# A minibinder against a bacterial EthD domain-containing protein

The starting design was a helical, 93-residue minibinder that lay with its second and third helices against a bacterial EthD domain-containing protein. All structures and changes in binding described here were predicted by computation, not measured.

Target sequence: MSSRYFFTAAMDIAESKEEEFNDIYEKEHIPYLTDVPGVISIARFTTQPLKMILGGEEKEIVIEGQPKHTAVYEIESPEVLLSDGWAQSVDKGRWSTNIRPHTFNRRHVLFKKTSI

Starting design: MSAEEREERRKEVLKAIEGMLREMQKMLEEVEREGGEEDRELIREMREALRNARKVKKQVKEAIGDPEMQFQEVLDAYRYYLKEYEEWKKRKQ

On binder helix 2, Glu45 formed a salt bridge with target Lys17, and Glu48 hydrogen-bonded to target Glu15 and Ser16. Further along, Asn52 and Val56 leaned against target Phe104, and Gln59 hydrogen-bonded to target Asn105 and Arg107. Helix 3 followed the target from Pro101 to His108, using binder Met69, Glu73, Asp76 and Tyr80.

Every mutation was in the binder. Each mutant was made from the best design so far, called the template, and compared with it.

## Polar contacts on both helices

The first mutant combined K61E, E73N and Y81M. Only Glu73 had steady contacts, lying along target Phe104 to Arg106 and hydrogen-bonding to the backbone of Asn105 and Arg106. The mutations left the predicted stability of the complex about unchanged, and the starting design remained the template. Asn73 bonded to the backbone of target Thr103 and Asn105, so one set of hydrogen bonds may have replaced another in this combination.

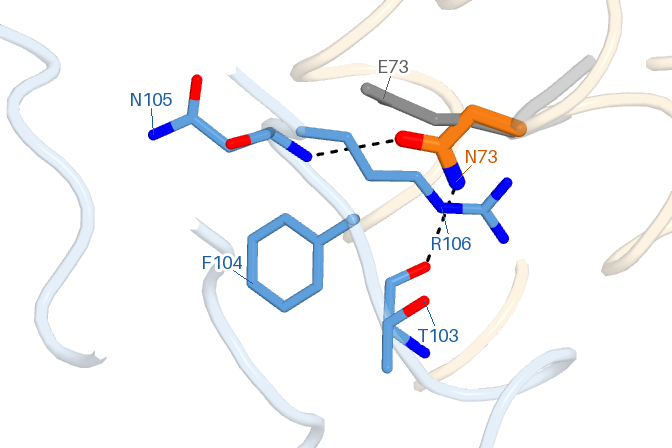
E73N beside target Thr103, Phe104, Asn105 and Arg106, with the old side chain gray, the new one orange and target residues blue. In every panel, a dashed line is a polar contact in that particular model; a bond that most other predictions lack is treated as absent in the text.

R44P, E45G and N52S replaced Arg44, which had no steady contact, Glu45, the partner of target Lys17, and Asn52, next to target Phe104. This mutant was predicted to underperform the template by a wide margin. Ser52 still met Phe104, but Gly45 lost the salt bridge and only grazed target His102. Adjacent proline and glycine may also have disrupted helix 2, since both disfavor helices.

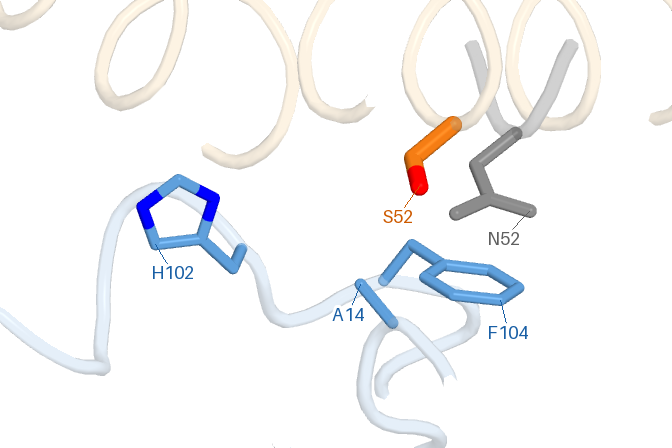
N52S with target Ala14, His102 and Phe104.

Q72D and D76E changed two neighbors of target Arg106, which Gln72 had brushed and Asp76 had held in a salt bridge. The predicted effect was stronger binding, and the mutant became the template. Asp72 made no steady contact, while Glu76 kept the bridge and also reached target Arg100, plausibly through its extra methylene group. Binder Glu48 also settled against target Ser16.

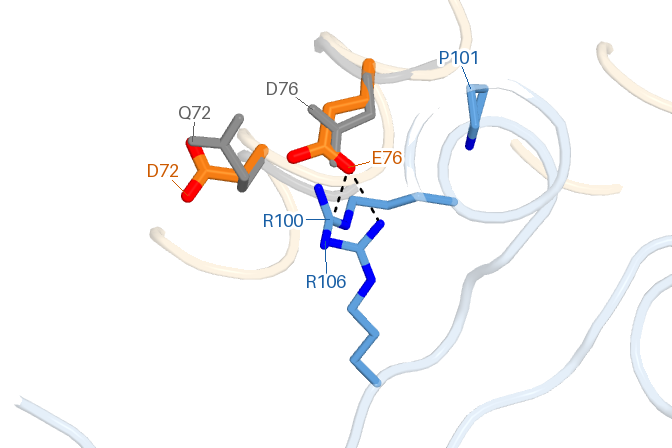
D76E and Q72D with target Arg100, Pro101 and Arg106.

Next came E45D, which shortened the partner of target Lys17, and D72Q, which replaced an aspartate with no steady contact. The pair made little difference to predicted binding and was not kept. Asp45 preserved the bridge, Gln72 again brushed target Arg106, and binder Arg44 came near the like-charged Lys17. The tolerated reversal at position 72 suggested that the earlier gain owed more to Glu76, though neither mutation was tested alone.

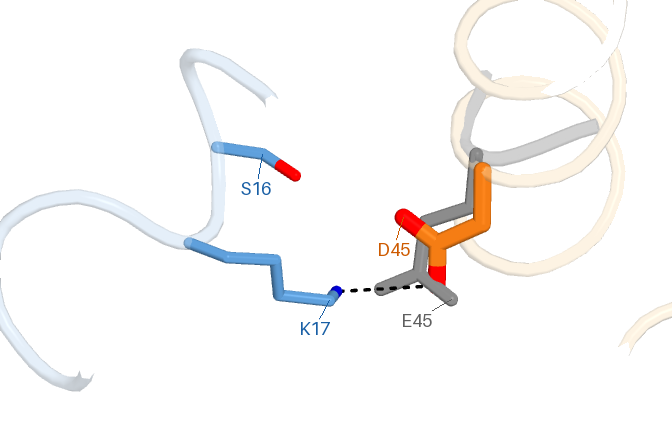
E45D with target Ser16 and Lys17.

M69I and E76D altered Met69, which rested on target Arg106, and Glu76, which met both target Arg100 and Arg106. Together they destabilized the modelled complex. Both new residues still engaged Arg106, but the Arg100 contact disappeared, and binder Glu73 no longer lay snugly against target Asn105. This fitted a preference for the longer acid at position 76, although Ile69 may have contributed.

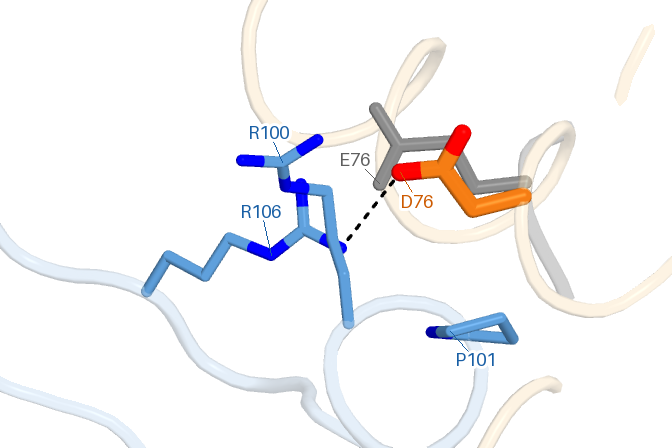
E76D with target Arg100, Pro101 and Arg106.

## Around the target's Phe104 loop

R44A and E73N changed Arg44, now in faint contact with target Ser16, and Glu73, bonded to the backbone of target Asn105 and Arg106. The mutant fell short of the template in predicted binding. Asn73 again shifted its bonds to target Thr103 and Asn105, and the bridge from binder Glu45 to target Lys17 was lost. Either change could have been responsible.

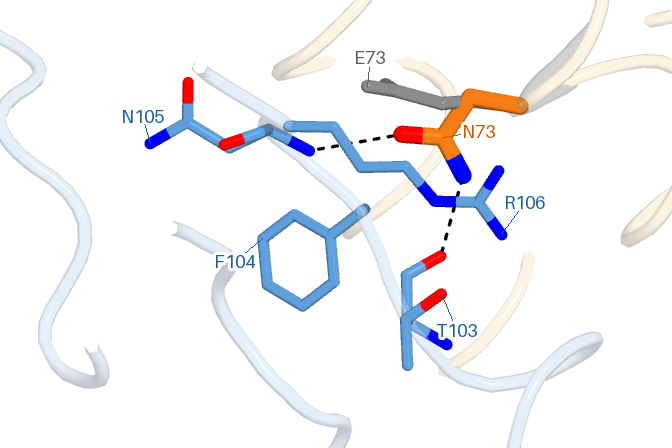
E73N with target Thr103, Phe104, Asn105 and Arg106.

N52K, Q59W and E76W enlarged three interface residues. Asn52 had touched target Phe104, Gln59 had bonded to target Asn105 and Arg107, and Glu76 had engaged target Arg100 and Arg106. The expected effect was weaker binding. Lys52 stayed on Phe104, Trp59 covered Phe104 and Asn105, and Trp76 lay against both arginines. Their bulk apparently did not repay the lost hydrogen bonds and salt bridge, even though binder Glu73 gained a bridge to Arg106.

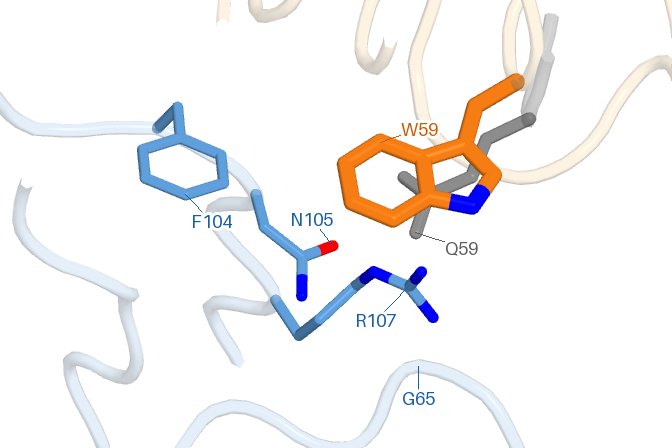
Q59W with target Gly65, Phe104, Asn105 and Arg107.

Another mutant paired E73N, at the glutamate holding the target loop's backbone, with Y81M, at a tyrosine without steady contact. It hurt predicted binding severely. Asn73 once more bonded to target Thr103 and Asn105. Both mutations had been tolerated alongside K61E in the starting design, and the contacts did not explain the difference.

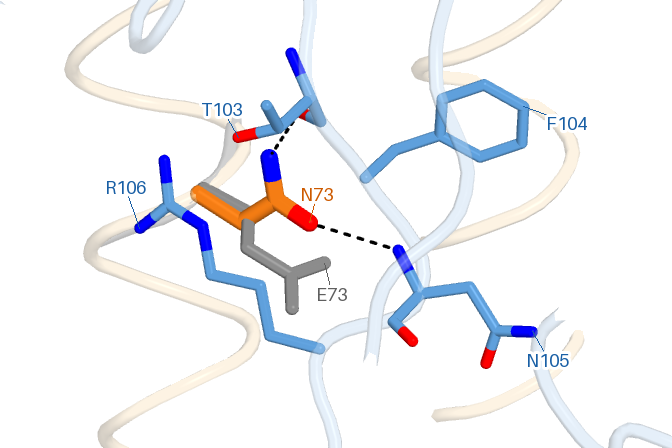
E73N against the target loop from Thr103 to Arg106.

N52I and E73M put hydrophobic residues in place of Asn52, beside target Phe104, and Glu73, on the target backbone. They were predicted to destabilize the complex greatly. The binder could not be placed reliably, so its new contacts were unknown. Methionine cannot reproduce a carboxylate's hydrogen bonds, which offered one possible reason.

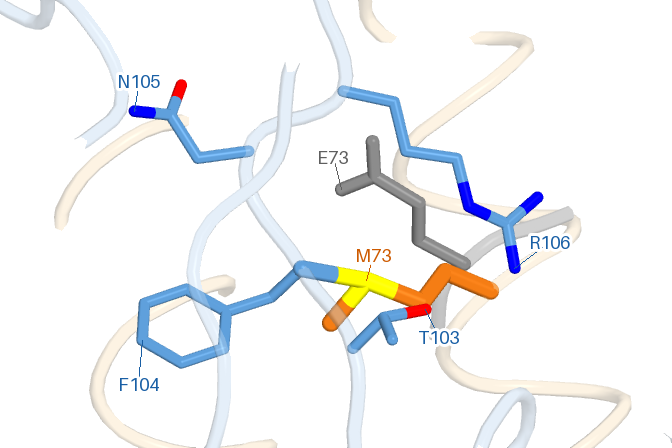
E73M with target Thr103, Phe104, Asn105 and Arg106.

N52L and I64V changed the same neighbor of target Phe104 and a binder loop residue that skimmed target Arg107. The mutant was computed to bind far less well than the template. Leu52 touched target Ala14 as well as Phe104, and Val64 still skimmed Arg107. These contacts gave no clear reason for so large a loss.

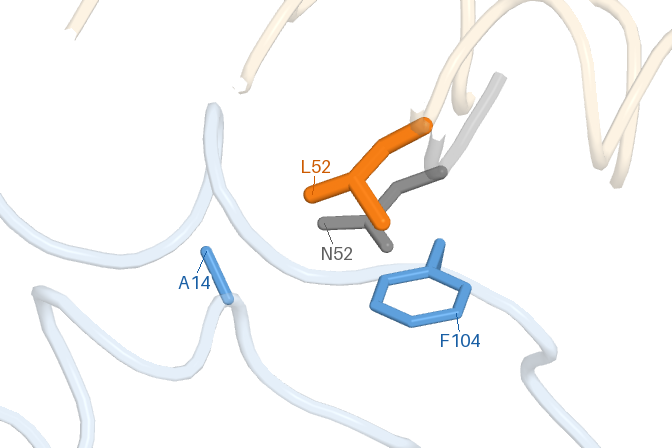
N52L with target Ala14 and Phe104.

## Along the target from Pro101 to His108

A77S and Y80E replaced Ala77, which lightly touched target Pro101, and Tyr80, which lay against target Pro101 and His102. Predicted binding became weaker. Ser77 kept its light touch, Glu80 reached only Pro101, and binder Glu73 lost its close fit to target Asn105. An aromatic ring probably suited the proline and histidine rings better than a charged side chain did.

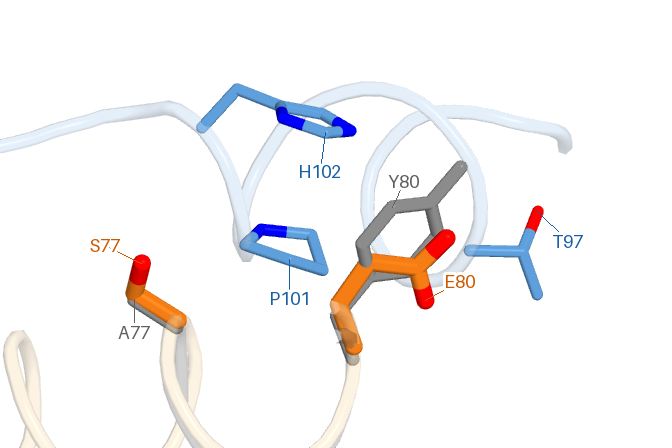
Y80E and A77S with target Thr97, Pro101 and His102.

Then came K55R and E73R, at a lysine that grazed target Phe104 and the glutamate bonded to the loop's backbone. They greatly harmed predicted binding, and no dependable bound arrangement emerged. Arginine at position 73 could not have accepted the same hydrogen bonds and may have been repelled by target Arg106.

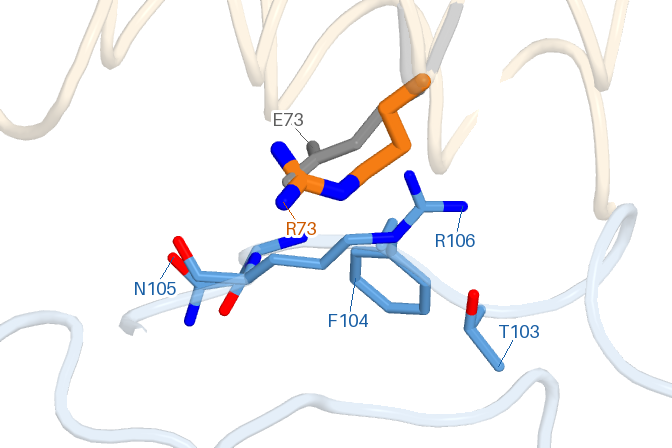
E73R laid onto the earlier design's pose, with target Thr103, Phe104, Asn105 and Arg106.

E45Q, E73D and A77G altered the salt bridge to target Lys17, the backbone-binding glutamate and the slight contact with target Pro101. The modelled complex became less stable. Gln45 only brushed Lys17, while Gly77 stayed near Pro101. Asp73 kept the backbone bonds and bridged to target Arg106, and binder Asp72 bridged to target Arg100 and Arg106, but binder Glu76 lost its own bridge. The new charge pairs seemingly did not offset the lost ones, or the flexibility of glycine in a helix.

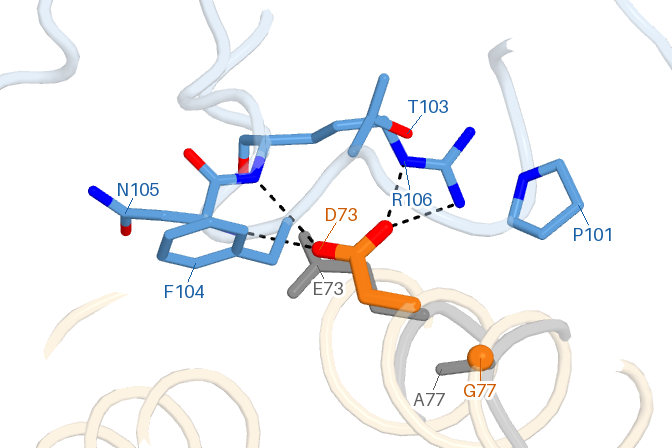
E73D and A77G with target Pro101 and Thr103 to Arg106.

I64Y and G65E changed two binder loop residues, both in marginal contact with target Arg107. The mutant trailed far behind the template in predicted binding, and its position on the target was uncertain. Glycine allows backbone angles that other residues resist, so the loop may have been strained, or the tyrosine may have been too bulky.

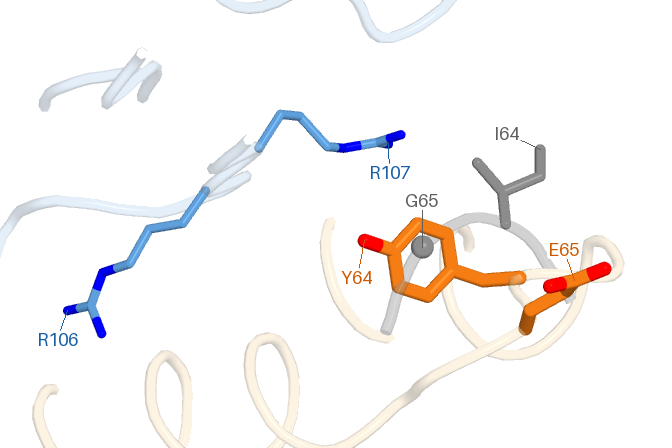
G65E and I64Y laid onto the earlier design's pose, with target Arg106 and Arg107.

A49L, A53M and A63G replaced three alanines without steady target contacts, two on helix 2 and one in the following loop. The expected effect was stronger binding, and this mutant became the template. Leu49 reached target His102, as did binder Glu45, and Met53 met target Phe104, while Gly63 made no steady contact. The longer hydrophobic side chains probably filled space beside the two rings, although no mutation was isolated.

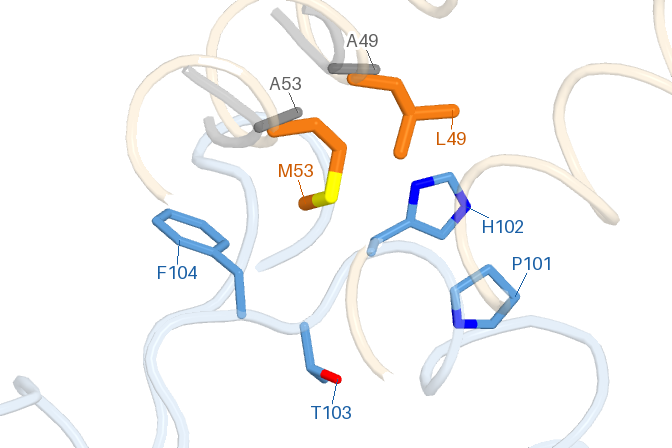
A53M and A49L with target Pro101, His102, Thr103 and Phe104.

M69I and E73N were tried on this template, in which Met69 rested on target Arg106 and Glu73 bonded to the backbone of target Asn105 and Arg106. The pair hurt predicted binding. Ile69 added a contact with target His108 and binder Asp72 bridged to Arg106, while Asn73 moved its bonds to target Thr103 and Asn105. Losing the carboxylate may have been costly in this setting, but isoleucine could have shared the blame.

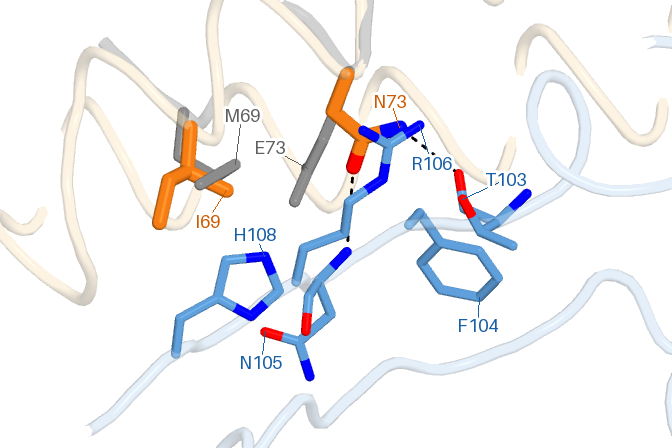
E73N and M69I with target Thr103 to Arg106 and His108.

## The whole interface

The best design carried Q72D and D76E together with A49L, A53M and A63G. It was predicted to bind better than the starting design, and its interface was modelled with confidence.

Final design: MSAEEREERRKEVLKAIEGMLREMQKMLEEVEREGGEEDRELIREMRELLRNMRKVKKQVKEGIGDPEMQFDEVLEAYRYYLKEYEEWKKRKQ

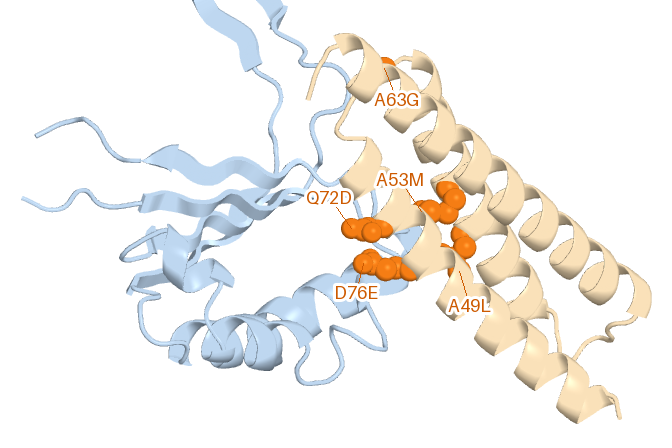
The final complex, with the target pale blue, the binder pale orange and side chains that differ from the start as orange spheres.

The predictions favored hydrophobic cover for the target's rings, with binder Leu49 on His102, binder Met53 and Val56 on Phe104, and the aromatic binder Tyr80 on Pro101 and His102. Around these they favored polar contacts. Binder position 45 suited an acid facing target Lys17, and position 76 a glutamate long enough to reach target Arg100 and Arg106. Hydrogen bonds ran from binder Glu73 to the loop's backbone, from binder Gln59 to target Asn105 and Arg107, and from binder Glu48, which was never varied, to target Glu15 and Ser16.

Hydrophobic bulk was favored where it replaced alanines near the rings and disfavored where it displaced existing polar residues. Every mutant that changed binder Asn52 or Met69 fared worse, as did all but one that changed Glu73, though always alongside other mutations. With the same caveat, the predictions argued against proline or glycine within the binding helices, larger residues at binder positions 64 and 65, and a positive charge at position 73 facing target Arg106.